# Minibinder variants against glycine cleavage system H protein

The target is glycine cleavage system H protein from Panarthropoda.

Target sequence: MASTVWRVGVACFHRATDVTGRISRPTSRLRFSTSSFALAERLFTKKHEWILMDKEEGTVGITDYAQKALGDIVFAQLPDPGNEVTKGVECGALESVKAASEIYSPVTGTVIEKNVAAEEKPQLINKSCYKDGWLYKVHLSDPSELDALMKEKGYDDFVKALQDEDH

Starting binder: SEKERRMEELKEFIRSSFYGFRNAYKRELGPNYEEAFKKERKEFRKEINKIVEEVLKEIEKED

The two are predicted to dock like this:
């Protein structure tokens, strides 16, 4: 009795509206260790994304709150290396059975790595959203954008406030 | 269980639908497909949701 599920074919018939390609990638970087024994802390957005900095490179993922709200993730579209991302602009998507979540970049920069494992097996994001289930890495073009992001305590308060509104 | 099996079938249907949809866009538009896919993915999700609602109701009615 799932016949309606199997009738939806892939209907792809769209015209190209923009074909400008970008193939540039960062070719060099200076590395500075900011701390030998301190762990960097994650910074958070109101869109439930985190970024973890290592020098000028940030690792981006989604929070435990976000992956729980989505449920089992079955499809991920992540930005490719060499793509540019802009703070607050949609750069990808996660799809689950019941919902979708757009990925909004927490910072502006150039993507340097995509987590292919997460794109191939999106359940990794559910299982390990803060560690193995990261989404992409970005070289920041404007590190000052980090100043507006929440630290973990602020994000926890933000989430608690959202849950109180849904009572 | 039967509900678990049907749920896994639904997940695979959704996954294969989105991958097929994206791959068709990549094939049609080449490496710059992303902006067109972004807009159309959202419309596609709306159609998927209609099917998901029907299938979930059928799964719940298994008794």
């Amino acid at each position: 009795m799932a016949s309606t599920v199997w009738r939806v074919g892939v209907a792809c018939f769209h015209r190209a509206t923009d074909v400008t390609g970008r193939i540039s990638r960062p070719t060099s970087r200076l590395r500075f260790s900011t701390s030998s024994f301190a762990l960097a802390e994650r910074l958070f957005t109101k869109k439930h994304e985190w970024i973890l900095m290592d020098k000028e490179e940030g690792t981006v993922g989604i929070t435990d709150y976000a992956q729980k709200a989505l449920g089992d993730i079955v499809f991920a579209q992540l930005p490719d290396p060499g793509n540019e991302v802009t703070k607050g602009v949609e750069c990808g998507a996660l799809e689950s059975v019941k919902a979708a979540s757009e990925i909004y970049s927490p910072v502006t920069g150039t993507v340097i790595e995509k987590n292919v494992a997460a794109e191939e097996k999106p359940q990794l994001i559910n299982k390990s959203c803060y560690k193995d289930g990261w989404l992409y890495k970005v070289h920041l073009s404007d590190p000052s954008e980090l100043d507006a992001l929440m630290k973990e305590k602020g994000y926890d308060d933000f989430v608690k406030a959202l849950q109180d509104e849904d009572h | 269980s039967e509900k678990e099996r049907r749920m896994e079938e639904l997940k695979e249907f959704i996954r294969s639908s989105f991958y097929g949809f994206r791959n068709a866009y990549k094939r049609e538009l080449g490496p710059n497909y992303e902006e067109a896919f972004k807009k159309e993915r959202k419309e596609f999700r709306k159609e998927i949701n209609k099917i998901v609602e029907e299938v979930l109701k059928e799964i719940e009615k298994e008794d």

All structures and outcomes here are inferred from computational predictions, and none is measured.

## Helix 1 and the aromatic side chains

The first design makes R6->I in the binder's helix 1, where the arginine has no lasting contact with the target. Checked in silico, it looks like an upgrade, and it becomes the incumbent. The isoleucine finds no steady partner either, but the pose shifts: binder Y19 hydrogen-bonds to the backbone of target A76, and binder R41 and R45 settle against target E95 and A99, respectively. Any benefit is presumably indirect.

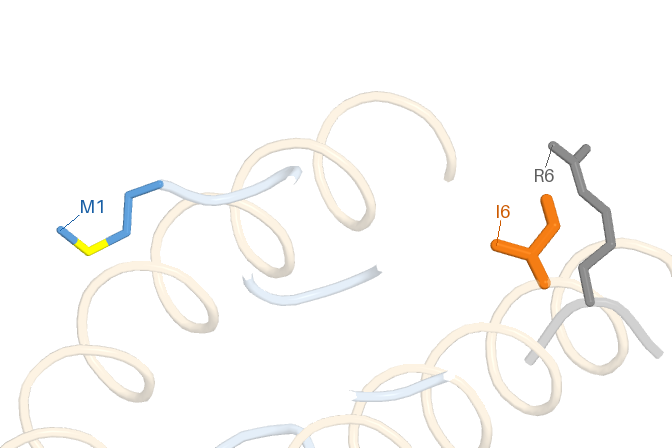
R6->I near target M1, with the old side chain in gray, the new one in orange and the target in blue. Throughout, dashed lines are the polar contacts of just the one model drawn; the discussion ignores those that don't recur across predictions.

F13->I replaces a helix 1 ring that only grazes target W6. Predicted engagement with the target remains steady, and the incumbent stays. In a shifted pose the isoleucine lies against target G9 and C12, and other contacts form along the target's N-terminal stretch, while binder K11 loses its packing against target D72. The exchange apparently brings no net gain.

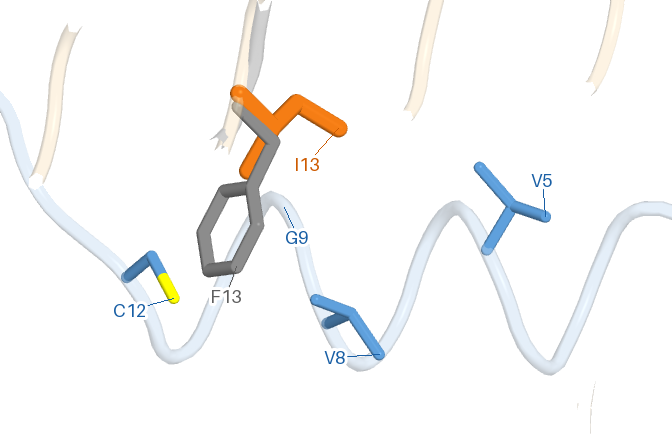
F13->I with target V5, V8, G9 and C12, the old binder superposed on the new pose.

In helix 2, F37->I changes a phenylalanine that rests on target F75 and Q77. This binder is predicted to stick less well than the incumbent. The isoleucine holds neither contact, and binder R41 loses both its packing and its salt bridge with target E95. A short, branched side chain probably cannot reach the surface that the ring covers.

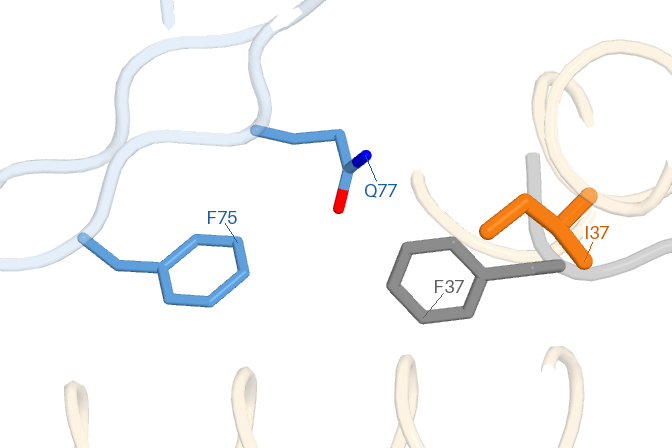
F37->I with target F75 and Q77.

F13->Y adds a hydroxyl to the binder ring that brushes target W6. Under this substitution, computed affinity hardly moves. The tyrosine has no stable target contact, which suggests that its hydroxyl finds nothing useful to bond with.

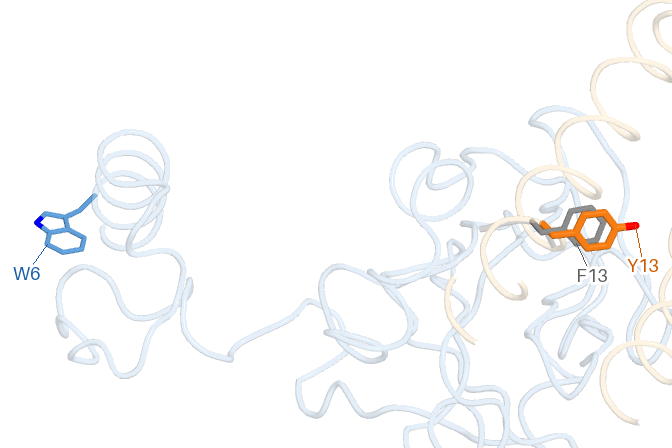
F13->Y with target W6.

## The binder's tail and the middle of helix 1

D63->N neutralizes the side chain of the binder's last residue, which sits in a loop without a regular target partner. Modelled affinity seems much the same as the incumbent's. The pose shifts, but the asparagine is equally unengaged, so this charge probably matters little.

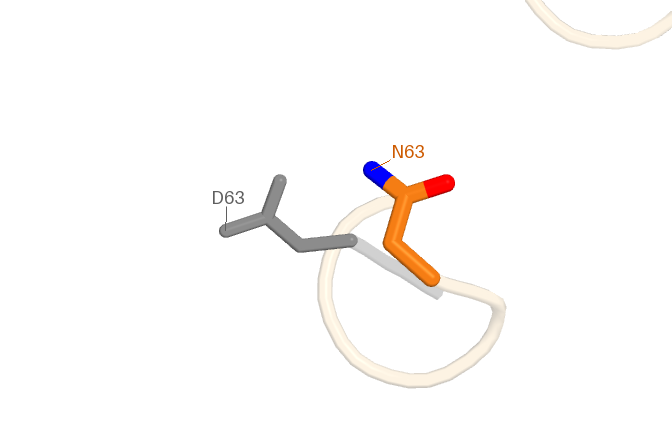
D63->N, with no target residue near enough to draw.

R15->L puts leucine in place of a helix 1 arginine that leans on target V74. On evaluation, this binder is expected to bind far more weakly than the incumbent. It cannot be placed reliably on the target, so there are no trustworthy contacts from which to explain the loss.

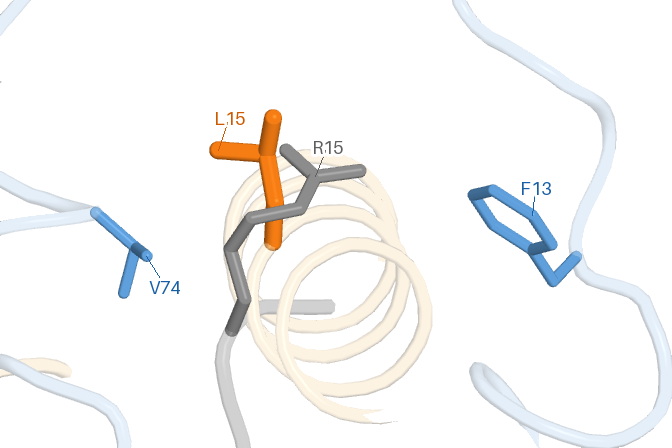
R15->L with target F13 and V74.

F13->V trades the binder ring skimming target W6 for a small branched side chain. In silico, it looks like a wash. The valine makes no persistent contact. With isoleucine, tyrosine and valine all faring like phenylalanine, the interface seems to depend little on this position.

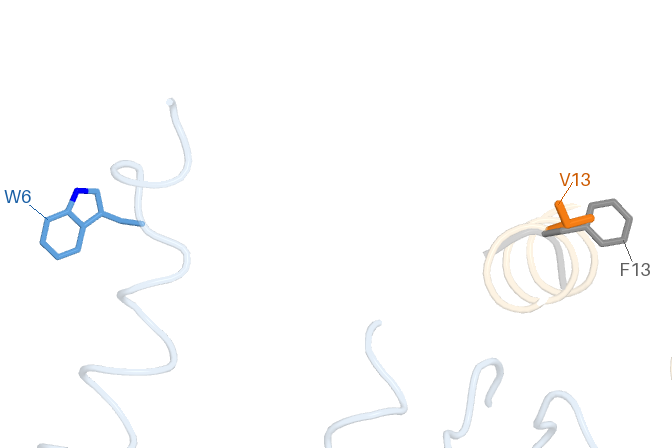
F13->V with target W6.

G20->L adds bulk to helix 1 where glycine only just meets target G9 and C12. Engagement in the model likely holds level, and the glycine is kept. The leucine gains no firm contact. As the pose shifts, binder Y19 lets go of target F75 and the backbones of A76 and E119, while binder R22 takes up a hydrogen bond to the A76 backbone, perhaps in partial compensation.

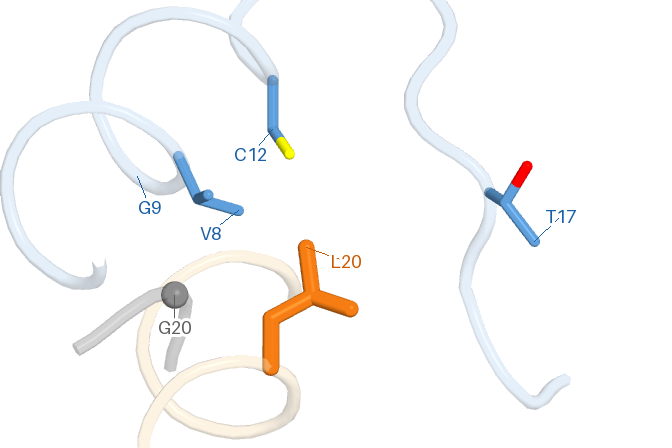
G20->L with target V8, G9, C12 and T17.

## Around target Q77 and V74

Y33->T shortens a helix 2 residue that hydrogen-bonds to target Q77. The binder bearing it is predicted to hold on far worse than the incumbent. Threonine makes no steady contact, and binder R41 slips out of its packing with target E95. Although threonine also has a hydroxyl, it probably lacks the reach. Fresh contacts elsewhere with target M1, V8 and G9 do not make up the loss.

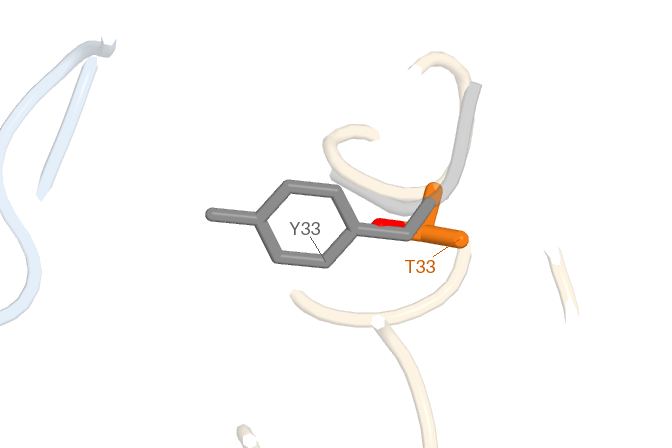
Y33->T, the old binder overlaid on the new pose, with no target residue close enough to show.

Next door, E34->V removes a binder carboxylate that lies near the like charge of target D80. Predicted affinity stays about where it was. The valine only brushes target Q77. Relieving repulsion might be expected to help, but a flexible glutamate may pay little penalty here to begin with.

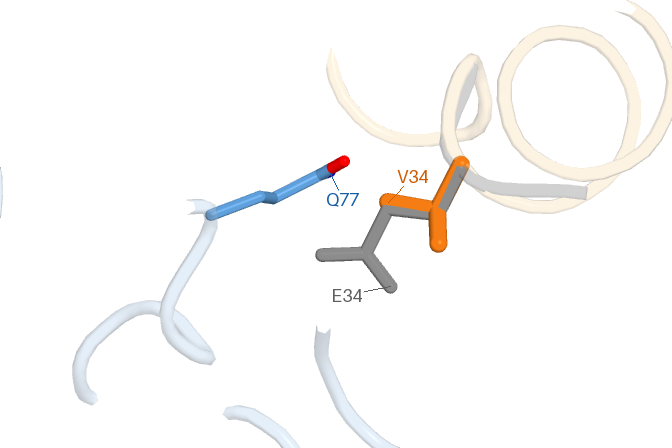
E34->V with target Q77, the old binder laid onto the new pose.

I14->F enlarges a helix 1 side chain nestled against target V74 and V97. Seemingly, the variant's computed affinity matches the incumbent's. The ring keeps V97 but not V74; binder R15 also leaves V74, and binder R41 leaves target A93. New contacts with target S3, W6 and V10 arise elsewhere. The extra bulk appears to be accommodated without profit, and isoleucine stays.

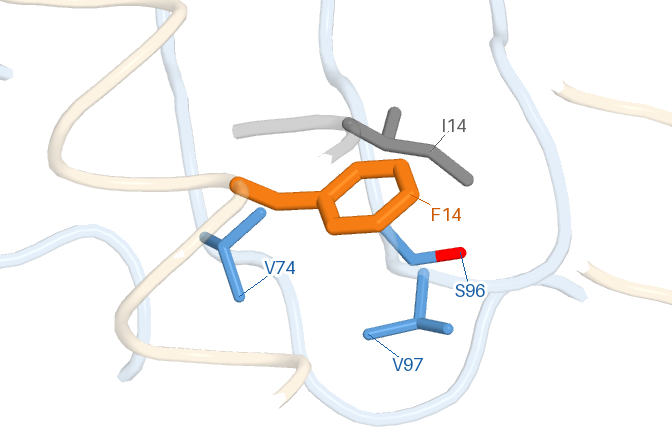
I14->F with target V74, S96 and V97.

R15->I swaps the binder arginine lying against target V74 for a beta-branched residue. Once evaluated, this design is predicted to bind more weakly than the incumbent. Isoleucine still touches V74, but the pose moves, costing the packing of binder K11 on target D72 and of binder V52 on target V97. Since leucine also does poorly, hydrophobicity alone seems insufficient here; arginine's length or charge may matter.

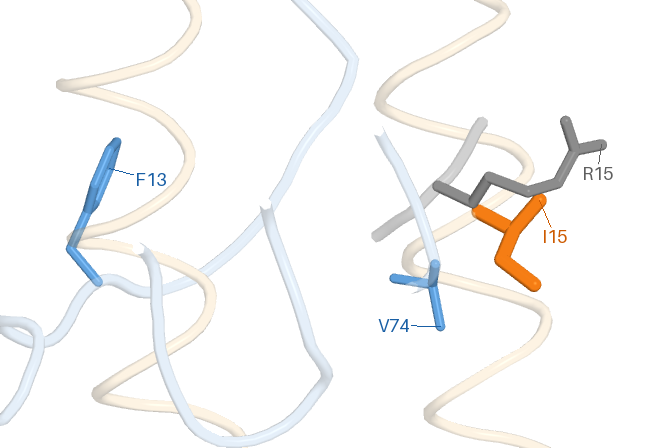
R15->I with target F13 and V74.

## Charged side chains on both helices

S17->A/R22->N/I48->F alters both helices. Binder S17 has no settled contact, R22 lies on target F75 and forms a salt bridge with target E119, and binder I48 grazes target V97. The computational check points to a large downgrade. N22 keeps the F75 contact without the salt bridge, while A17 and F48 engage nothing consistently. Losing the charge pair is a plausible cause, though no design separates these substitutions.

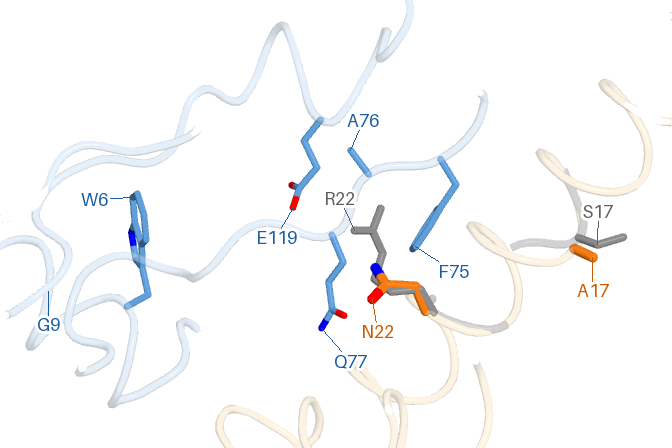
R22->N and S17->A with target W6, G9, F75, A76, Q77 and E119.

In K11->Y/R27->Q/F37->I, the outgoing lysine lies across target D72, V74 and V97 and pairs with the charge of D72. The arginine skims target C12, and the phenylalanine covers target F75 and Q77. Predicted engagement fades sharply. Binder Y11 retains the lysine's packing partners and hydrogen-bonds to target Q123 and the I73 backbone, but the salt bridge is gone, and binder Q27 and I37 have no stable contacts. F37->I is harmful alone and probably contributes; the shares of the other two are unresolved.

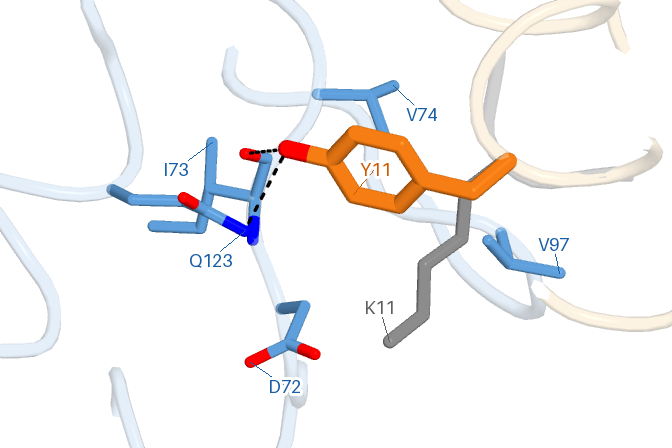
K11->Y with target D72, I73, V74, V97 and Q123.

F21->L/K38->L/F44->L introduces three leucines. Beforehand, binder F21 rests on target V5, K38 just reaches target E90, and F44 has no regular partner. This binder is predicted to stick better than the incumbent and takes its place. L21 and L44 make no lasting contact, but L38 fits against target Q77, C91 and G92. Binder M7 now meets target V97, and binder R22 and Y33 hydrogen-bond to the target's A76 backbone and D80, respectively, although binder R41 loses its salt bridge to target E90. Leucine covering the strand surface is an attractive explanation, but K38->L is never tested alone.

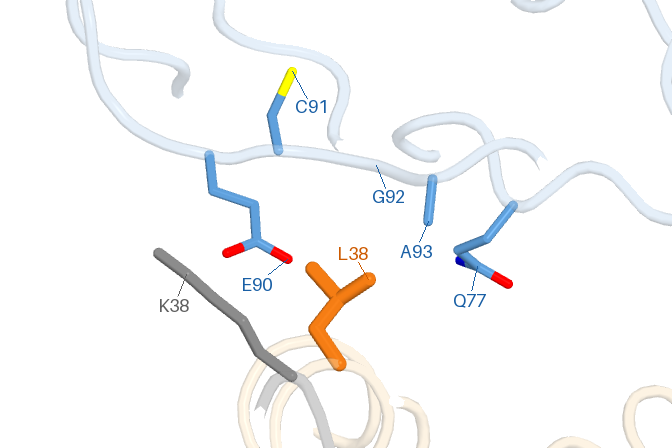
K38->L with target Q77, E90, C91, G92 and A93.

## Along the helices to target F75 and E95

On this three-leucine background, R27->N/E54->D/E58->K changes one residue in helix 1 and two in helix 2, none in sustained contact with the target. Under these substitutions, modelled affinity is essentially unmoved. The replacements are just as unengaged, which probably explains why the altered charges are tolerated.

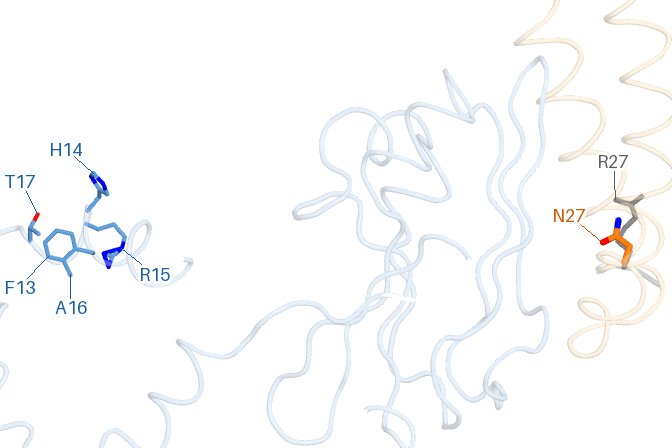
R27->N with target F13, H14, R15, A16 and T17.

L44->F restores the original helix 2 ring where the leucine has no steady partner. The variant's predicted affinity appears to equal the incumbent's, so leucine stays. Phenylalanine makes no firm contact either. The gain from the three leucines therefore more likely comes from binder position 21, position 38 or both.

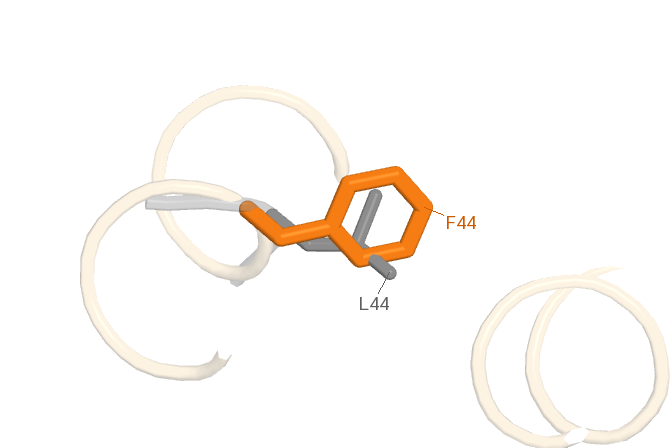
L44->F, the old binder superposed on the new pose, with no target residue within drawing range.

I6->R reverses the first substitution, at a position where isoleucine has no enduring target contact. Evaluated computationally, this binder binds about as strongly as the incumbent, which is retained. The arginine also stays free. Whatever isoleucine offered earlier seems not to be needed in this background.

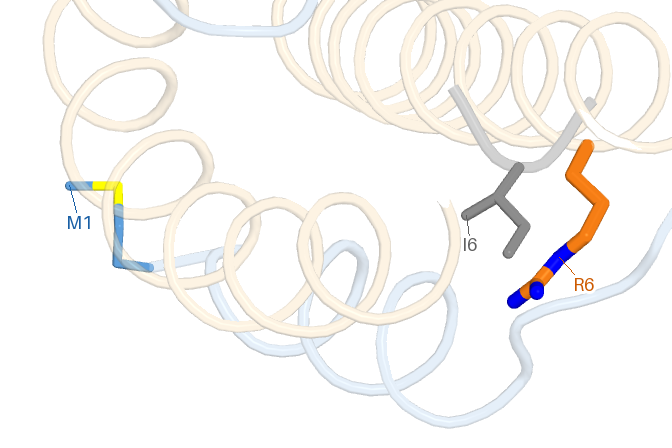
I6->R with target M1.

F18->K puts a charge in place of a helix 1 ring seated against target F75 and E95. Checked in silico, it looks like a severe downgrade. The lysine touches both residues and even forms a salt bridge with E95. However, binder R41 stops packing on E95, binder R15 leaves target V74, and binder R45 loses its hydrogen bond to the target's A99 backbone. A thin, charged chain probably cannot replace a broad aromatic face, especially beside a glutamate that binder arginines already serve.

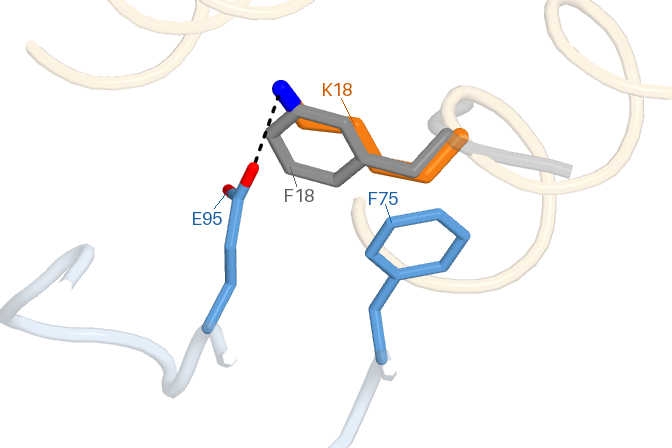
F18->K with target F75 and E95.

## The interface as a whole

The best design overall carries R6->I/F21->L/K38->L/F44->L and ranks far above the start, with a confidently predicted interface.

Final binder: SEKERIMEELKEFIRSSFYGLRNAYKRELGPNYEEAFLKERKELRKEINKIVEEVLKEIEKED

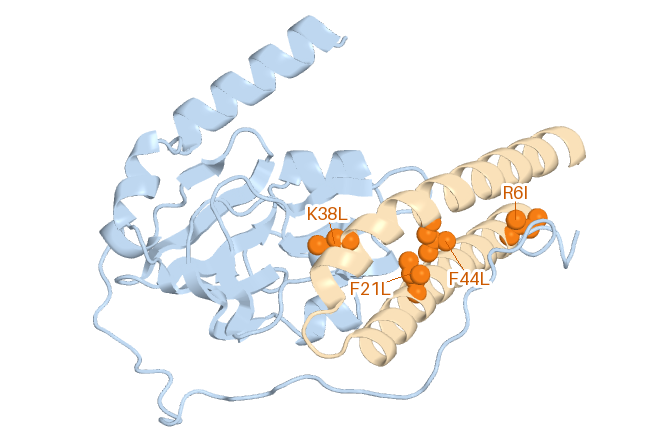
The final complex, with the target in pale blue, the binder in pale orange and the side chains that differ from the start as orange spheres.

The predictions favor a binder that covers target V74, F75 and V97 with nonpolar surface and meets the surrounding acids with long basic side chains. On helix 1, that means hydrophobic M7, L10 and I14 against target V97, and aromatic F18 and Y19 against target F75. Binder K11 pairs with target D72 and binder R22 with target E119, though both are changed only alongside other substitutions. At binder position 15, beside target V74, arginine is preferred to leucine or isoleucine.

On helix 2, the models favor the reach of Y33 for hydrogen bonds to target Q77 and D80, the ring of F37 over target F75 and Q77, and probably leucine at position 38. Binder R41, K42 and R45 answer the acidic cluster of target E90, E95 and E102, with R45 also bonding to the backbone of the target loop from S96 to A99.

The predictions argue against shortening binder Y33 or F37, putting lysine at position 18, or making position 15 aliphatic. Binder positions 13, 44 and 63 tolerate the substitutions tried, and added contacts with the target's N-terminal stretch bring no evident predicted gain.